The target is an HTH marR-type domain-containing protein from an unclassified Pseudonocardia.

Target sequence: MGEAGPSGADLLVRAGQLVLGARRARAAEHGLSLTAVRVLEELARAGGGLVQRELAARVRITPPTLTPVLDVLEAAGLATRTTDGVDRRLRRVVITGPGHARLRDAVAATHGPRLPEPPAAHADAVREYLVAVIAFLEQDRRDAPL

Starting binder sequence: DEEEEEEEEREAFFGAARAPLRKNKGSNKALEKELLEAIDIAADEGDPEYLTFLAELLQILMRASQ

Backbone model:
């Protein structure tokens, strides 16, 4: 840190917060939280629905945090909760036809970053660095005591 | 204790919030957007009680907007 400027970590935090905020705003233009978009994406990928705890794990939030998101989705007709055929105390979450349609529009709006392209000479290096940072931090989290 | 207190606050707030939301469908779109963004922040912070509050308010807003 030879200069008095922000660290690389500070820059990553700031850029990440701005990207995330932009994605949240674009999802909200389609009547969805970004969290709800992620929930609908996991449900669509699964094809047959997911038990709520499994869905929470895939979206990386806790089940109590997921419950109110599901309440909103169900109220909007975008997902439903049904009793599991094997264990009646389990609730499966299933995306609806309207949920698929809403997801399709929202994905088109939120997945494309509207970011400047890095210079071509450095694009691979920037990508490789970001991938390495992510891998390092994910490995560090797994190595932390549980 | 705290769960009972939080439930009472939610019930009181929902009653008061529903009346104003029914009167202004145009501004409800802007409020909907703010609630959706706040829900994302609450989800990232892992605050299920606050997120439940926001989700319930959003549902009231959605009903008023129909």
């Amino acid at each position: 840190m030879g200069e008095a400027g922000p660290s690389g970590a500070d820059l990553l935090v700031r850029a990440g917060q701005l990207v995330l905020g932009a994605r949240r705003a674009r999802a909200a233009e389609h009547g969805l939280s970004l969290t709800a978009v992620r929930v609908l994406e996991e449900l669509a990928r699964a094809g047959g629905g997911l038990v709520q705890r499994e869905l929470a794990a895939r979206v990386r939030i806790t089940p109590p945090t997921l419950t109110p998101v599901l309440d909103v989705l169900e109220a909007a007709g975008l997902a439903t909760r049904t009793t599991d055929g094997v264990d009646r105390r389990l609730r499966r979450v299933v995306i609806t036809g309207p949920g698929h349609a809403r997801l399709r529009d929202a994905v088109a709006a939120t997945h494309g970053p509207r970011l400047p392209e890095p210079p071509a000479a450095h694009a691979d290096a920037v990508r490789e660095y970001l991938v390495a940072v992510i891998a390092f931090l994910e490995q560090d989290r797994r190595d932390a005591p549980l | 204790d705290e769960e009972e207190e939080e439930e009472e606050e939610r019930e009181a707030f929902f009653g008061a919030a529903r009346a104003p939301l029914r009167k202004n469908k145009g501004s409800n779109k802007a409020l909907e957007k703010e609630l959706l963004e706040a829900i994302d922040i609450a989800a990232d912070e892992g605050d299920p009680e606050y997120l439940t509050f926001l989700a319930e308010l959003l549902q009231i807003l959605m009903r008023a907007s129909q």

All structures and binding outcomes here are computed predictions, and none has been measured.

The first design changes the binder's L to P at position 36, I to L at 39 and D to E at 44, and is predicted to grip the target less firmly than the starting binder. In the binder's second helix, L36 rests against target A28, G31, L32 and S33, I39 grazes target S33, and D44 forms a salt bridge with target R24. The variant has no reliable pose. Proline, which disrupts helices, is a plausible cause, but the three mutations cannot be separated.

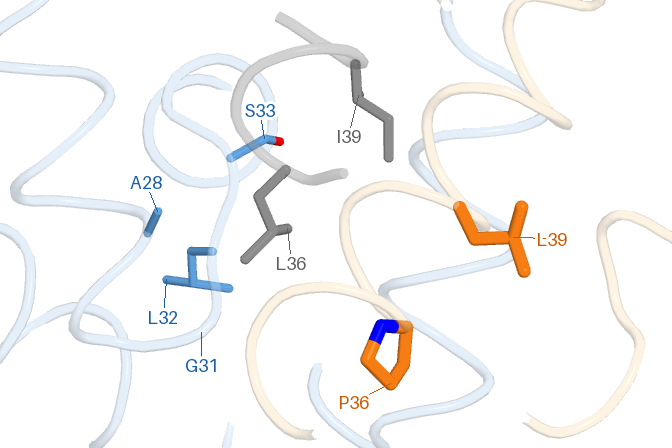
L to P at 36 and I to L at 39, laid onto the earlier pose near target A28, G31, L32 and S33, with old side chains gray, new ones orange and target residues blue. Each close-up shows one of several predicted models, with close polar atoms joined by dashes; the discussion ignores those that don't recur across predictions.

Next come A to V at position 43, D to E at 44 and P to E at 48. Predicted binding moves sharply upward, and this design becomes the running best. Where A43 only brushed target T35, I61 and T65, the larger V43 packs against T35 and T65. E44 keeps the salt bridge to target R24, and E48, in the third helix, still meets target P64. Binder E37 gains target A25, while binder L51 trades target V69 for T65. Better filling at 43 may help, but the gain belongs to all three mutations together.

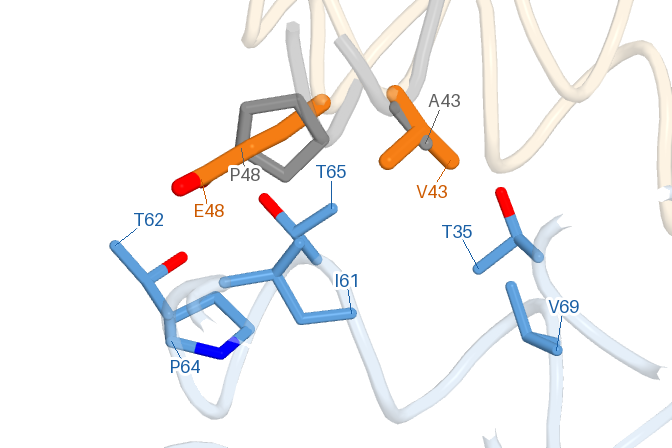
A to V at 43 and P to E at 48, with target T35, I61, T62, P64, T65 and V69.

Changing I to R at position 39 has a strongly detrimental predicted effect on affinity. The isoleucine only skims target S33, yet with arginine the model finds no convincing complex. So light a contact does not explain the loss; perhaps a long, charged side chain cannot be accommodated here.

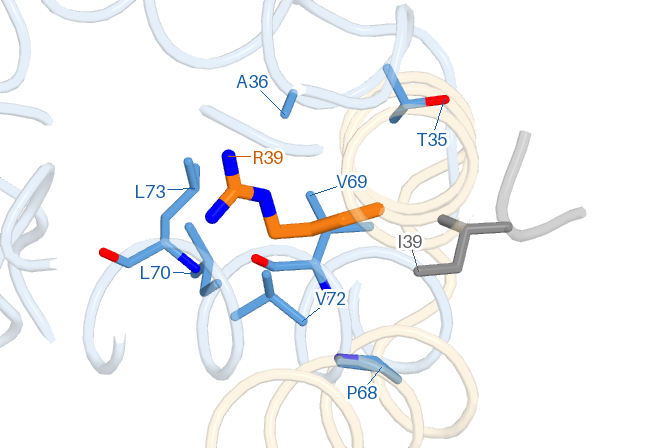
I to R at 39, laid onto the earlier pose, with target T35, A36, P68, V69, L70, V72 and L73.

Modelling places the combination of K to G at position 33, L to R at 51 and L to M at 58 far below the running best. Binder K33 lay against target A28 and E29, L51 against T65 and P68, and L58 against V72. No dependable pose remains. Glycine removes a side chain and loosens a helix, while arginine brings charge to a largely nonpolar contact, so either could be responsible.

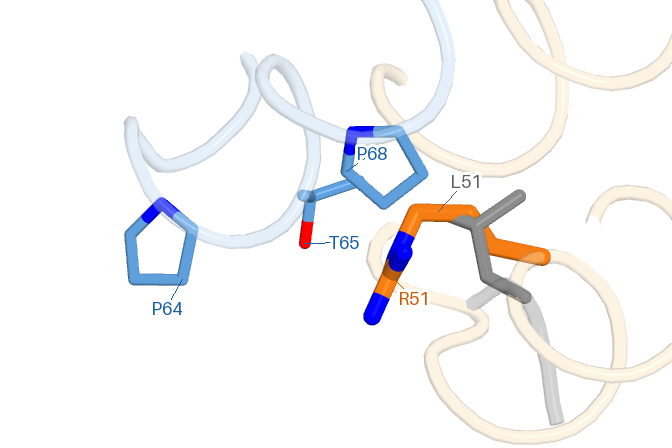
L to R at 51, laid onto the earlier pose, with target P64, T65 and P68.

The variant with D to N at position 40 is predicted to bind much worse and is dropped. Binder D40 sits against target R24, S33 and L34, and hydrogen bonds to the backbone of L34 and T35 as well as to the T35 side chain. Asparagine is nearly the same size, but replaces a charged oxygen acceptor with a neutral donor group. The pose becomes uncertain, which suggests that this site needs the carboxylate itself.

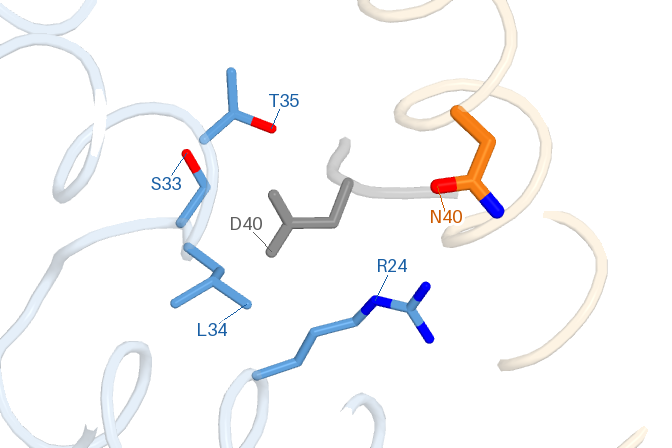
D to N at 40, laid onto the earlier pose, with target R24, S33, L34 and T35.

If M is changed to F at position 62, binding is expected to be poorer. Methionine, late in the third helix, lightly touches target V72, A75 and A76, and phenylalanine packs against all three. Binder I39 also settles onto target S33, but binder Q59 loses target V72. The rigid ring may disturb its neighbours: more contact at one position need not improve the whole interface.

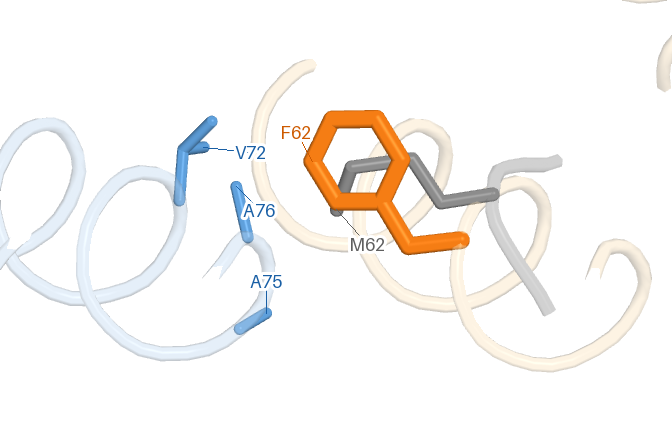
M to F at 62, with target V72, A75 and A76.

Combining L to N at position 36, E to M at 37 and M to I at 62 yields a binder predicted to hold the target far less firmly. It cannot be placed with confidence. The mutations replace the leucine covering target A28 and G31 to S33, the glutamate lying against target R24 and A25, and the lightly engaged methionine. Losing a nonpolar cover or an acid near an arginine could each be costly.

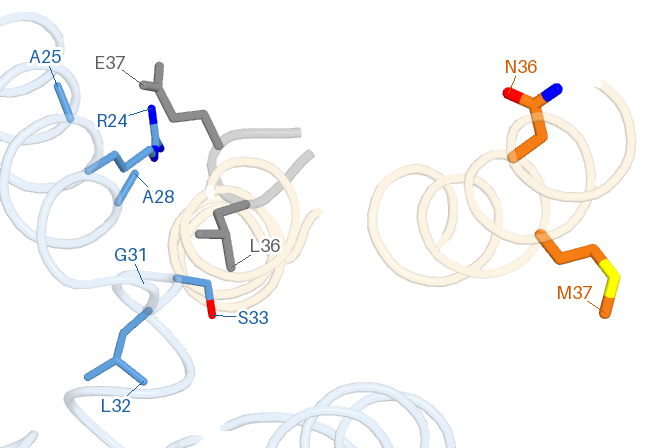
L to N at 36 and E to M at 37, laid onto the earlier pose, with target R24, A25, A28, G31, L32 and S33.

With E to P at position 37, predicted binding moves downward. Proline still touches target R24 but exchanges A25 for A28. Binder K33 loses target A28, and binder I39 gains target S33. The likely costs are strain within the second helix and the loss of a negative charge near R24.

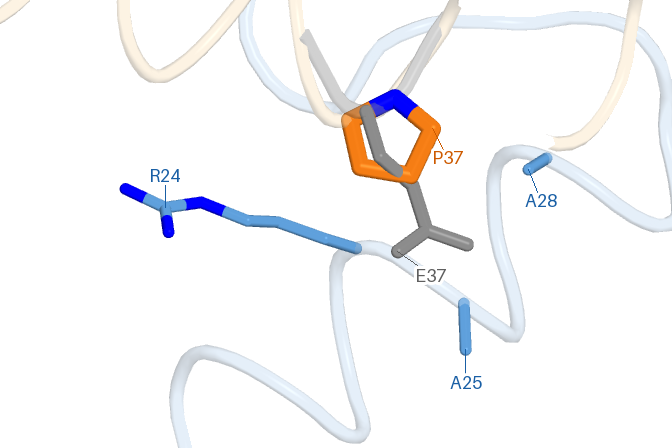
E to P at 37, with target R24, A25 and A28.

The computed effect of L to R at position 36 with V to T at 43 is severely detrimental, and no trustworthy pose emerges. Both mutations make a nonpolar contact polar: L36 covered the patch around target A28, and V43 met target T35 and T65. Every replacement of L36 so far has fared badly, though always alongside other mutations.

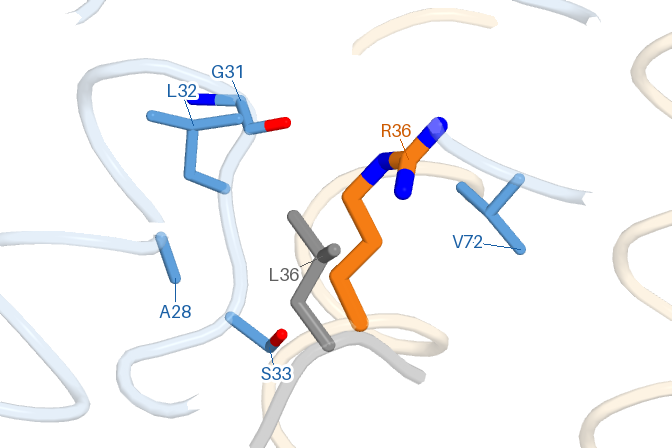
L to R at 36, laid onto the earlier pose, with target A28, G31, L32, S33 and V72.

Modelling puts M to I at position 62, on its own, above the running best, and the mutation is carried forward. Methionine's loose touches on target V72, A75 and A76 give way to firm packing on A76. A compact, branched side chain seems to suit this spot better than flexible methionine or bulky phenylalanine. The earlier triple mutant containing I62 therefore probably suffered from its mutations at 36 or 37.

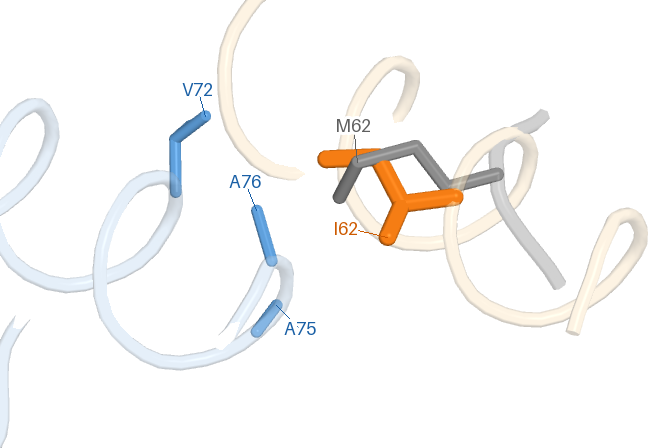
M to I at 62, with target V72, A75 and A76.

The design with D to E at position 40 and I to V at 41 is set aside, with much weaker predicted binding and no settled pose. Binder I41 only grazed target R24, whereas D40 made the hydrogen bonds to target L34 and T35. Glutamate keeps the charge but reaches one carbon farther, which may spoil that geometry, although the valine could also contribute.

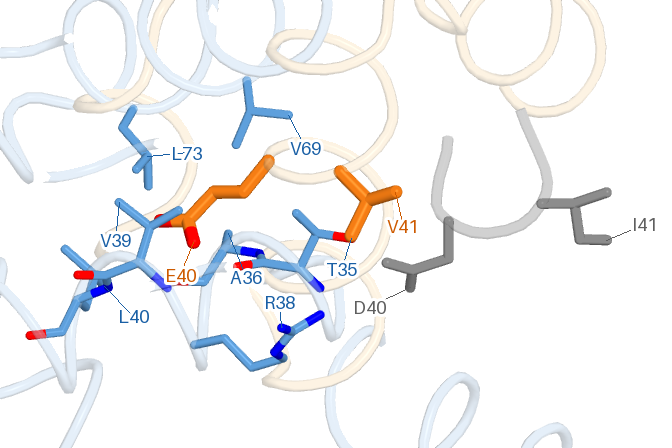
D to E at 40 and I to V at 41, laid onto the earlier pose, with target T35, A36, R38, V39, L40, V69 and L73.

If I to L at position 39, L to N at 51 and L to V at 58 are made together, binding is expected to be far poorer. The model gives no reliable arrangement. Beyond the light contact of I39 with target S33, the mutations shorten the leucines resting on target T65, P68 and V72, and make one polar. Weaker packing along the third helix is a reasonable explanation.

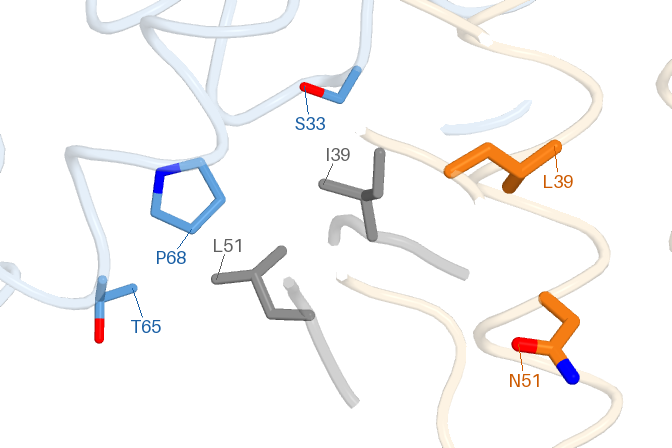
L to N at 51 and I to L at 39, laid onto the earlier pose, with target S33, T65 and P68.

Changing A to T at position 55 and R to K at 63 gives a binder predicted to grip about as firmly as the running best, which stays unchanged. Threonine keeps alanine's contact with target P68 and also reaches V72, while neither residue at 63 engages the target steadily. There appears to be room for a little extra bulk at 55, without evident benefit.

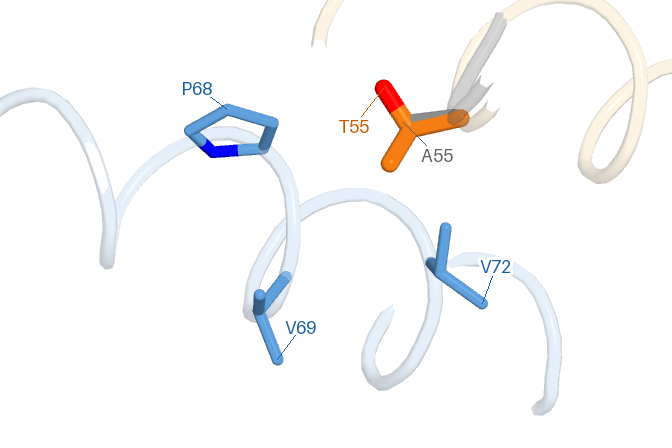
A to T at 55, with target P68, V69 and V72.

With Q to I at position 59, predicted binding shows no clear movement, so glutamine stays. Both side chains lie against target D71, V72 and A75. This mixed charged and nonpolar surface seems to accept either chemistry.

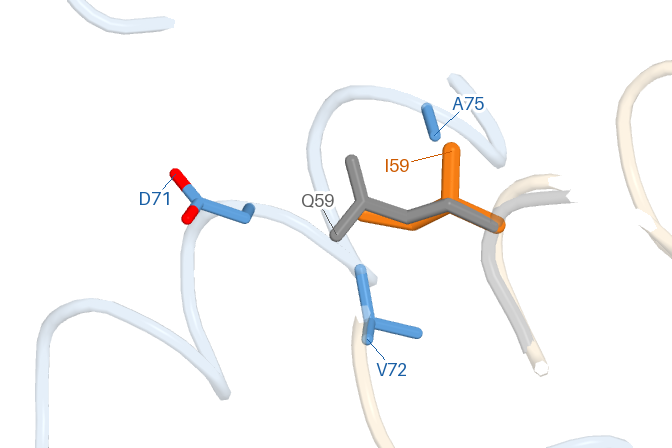
Q to I at 59, with target D71, V72 and A75.

The predicted effect on affinity of L to I at position 21 with E to K at 56 is beneficial, and this design becomes the running best. Position 21 lies in a binder loop and 56 in the third helix, and neither touches the target consistently before or after. Contacts do not explain the gain, which might come from the binder's own fold or overall charge.

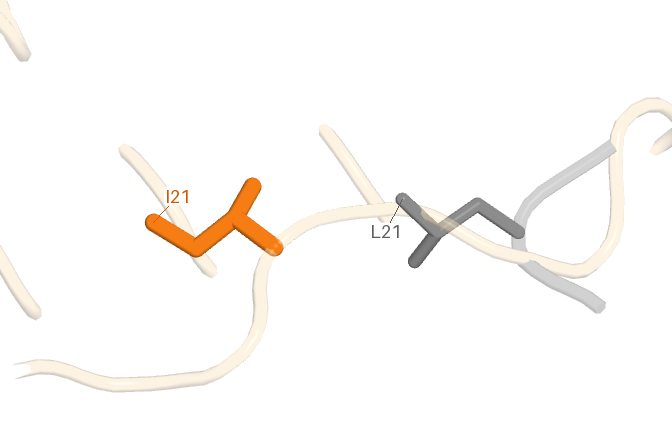
L to I at 21, with the old binder laid onto the new pose and no target residue close enough to draw.

Modelling ranks A to M at position 55 with R to W at 63 far below the running best, without a credible pose. Binder A55 sat against target P68, and R63 here just grazes target A75. Methionine may overfill a space that tolerated threonine, but the large tryptophan could also be responsible.

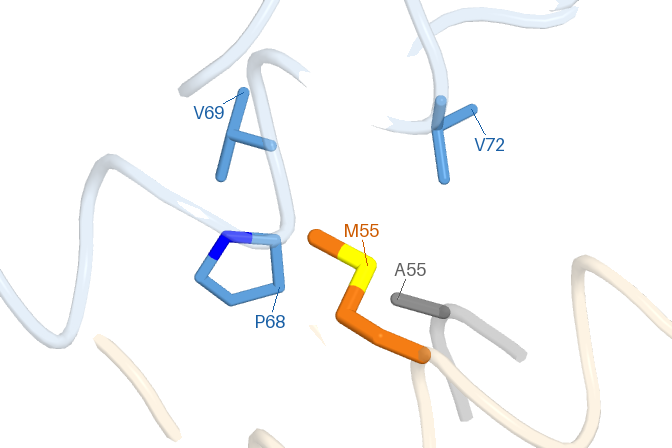
A to M at 55, with target P68, V69 and V72.

The best design overall carries I21, V43, E44, E48, K56 and I62. It has a confidently modelled interface and is predicted to bind far better than the starting binder.

Final binder sequence: DEEEEEEEEREAFFGAARAPIRKNKGSNKALEKELLEAIDIAVEEGDEEYLTFLAKLLQILIRASQ

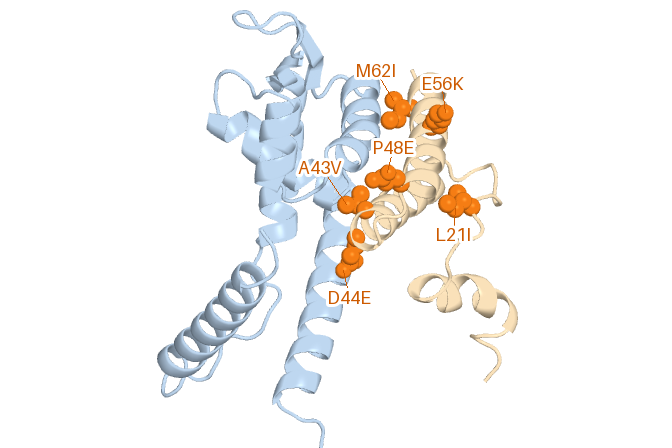
The whole final complex, with the target pale blue, the binder pale orange and side chains that differ from the start as orange spheres.

The predictions favor a binder that presents two helices to this target. On the second helix, they favor aspartate at 40 to hydrogen bond with target L34 and T35, and acids at 37 and 44 near target R24, with 44 forming the salt bridge. Nonpolar side chains surround these: leucine at 36 over target A28 and G31 to S33, isoleucine at 39, and valine at 43 against target T35 and T65.

On the third helix, they favor leucines at 51 and 58 against target T65, P68 and V72, a small residue at 55, and isoleucine at 62 against target A76. Position 59 accepts glutamine or isoleucine. Single mutations argue against asparagine at 40, arginine at 39, proline at 37 and phenylalanine at 62. With less certainty, combined mutations argue against lengthening D40, putting polar residues at 36 or 51, and adding large side chains at 55 and 63.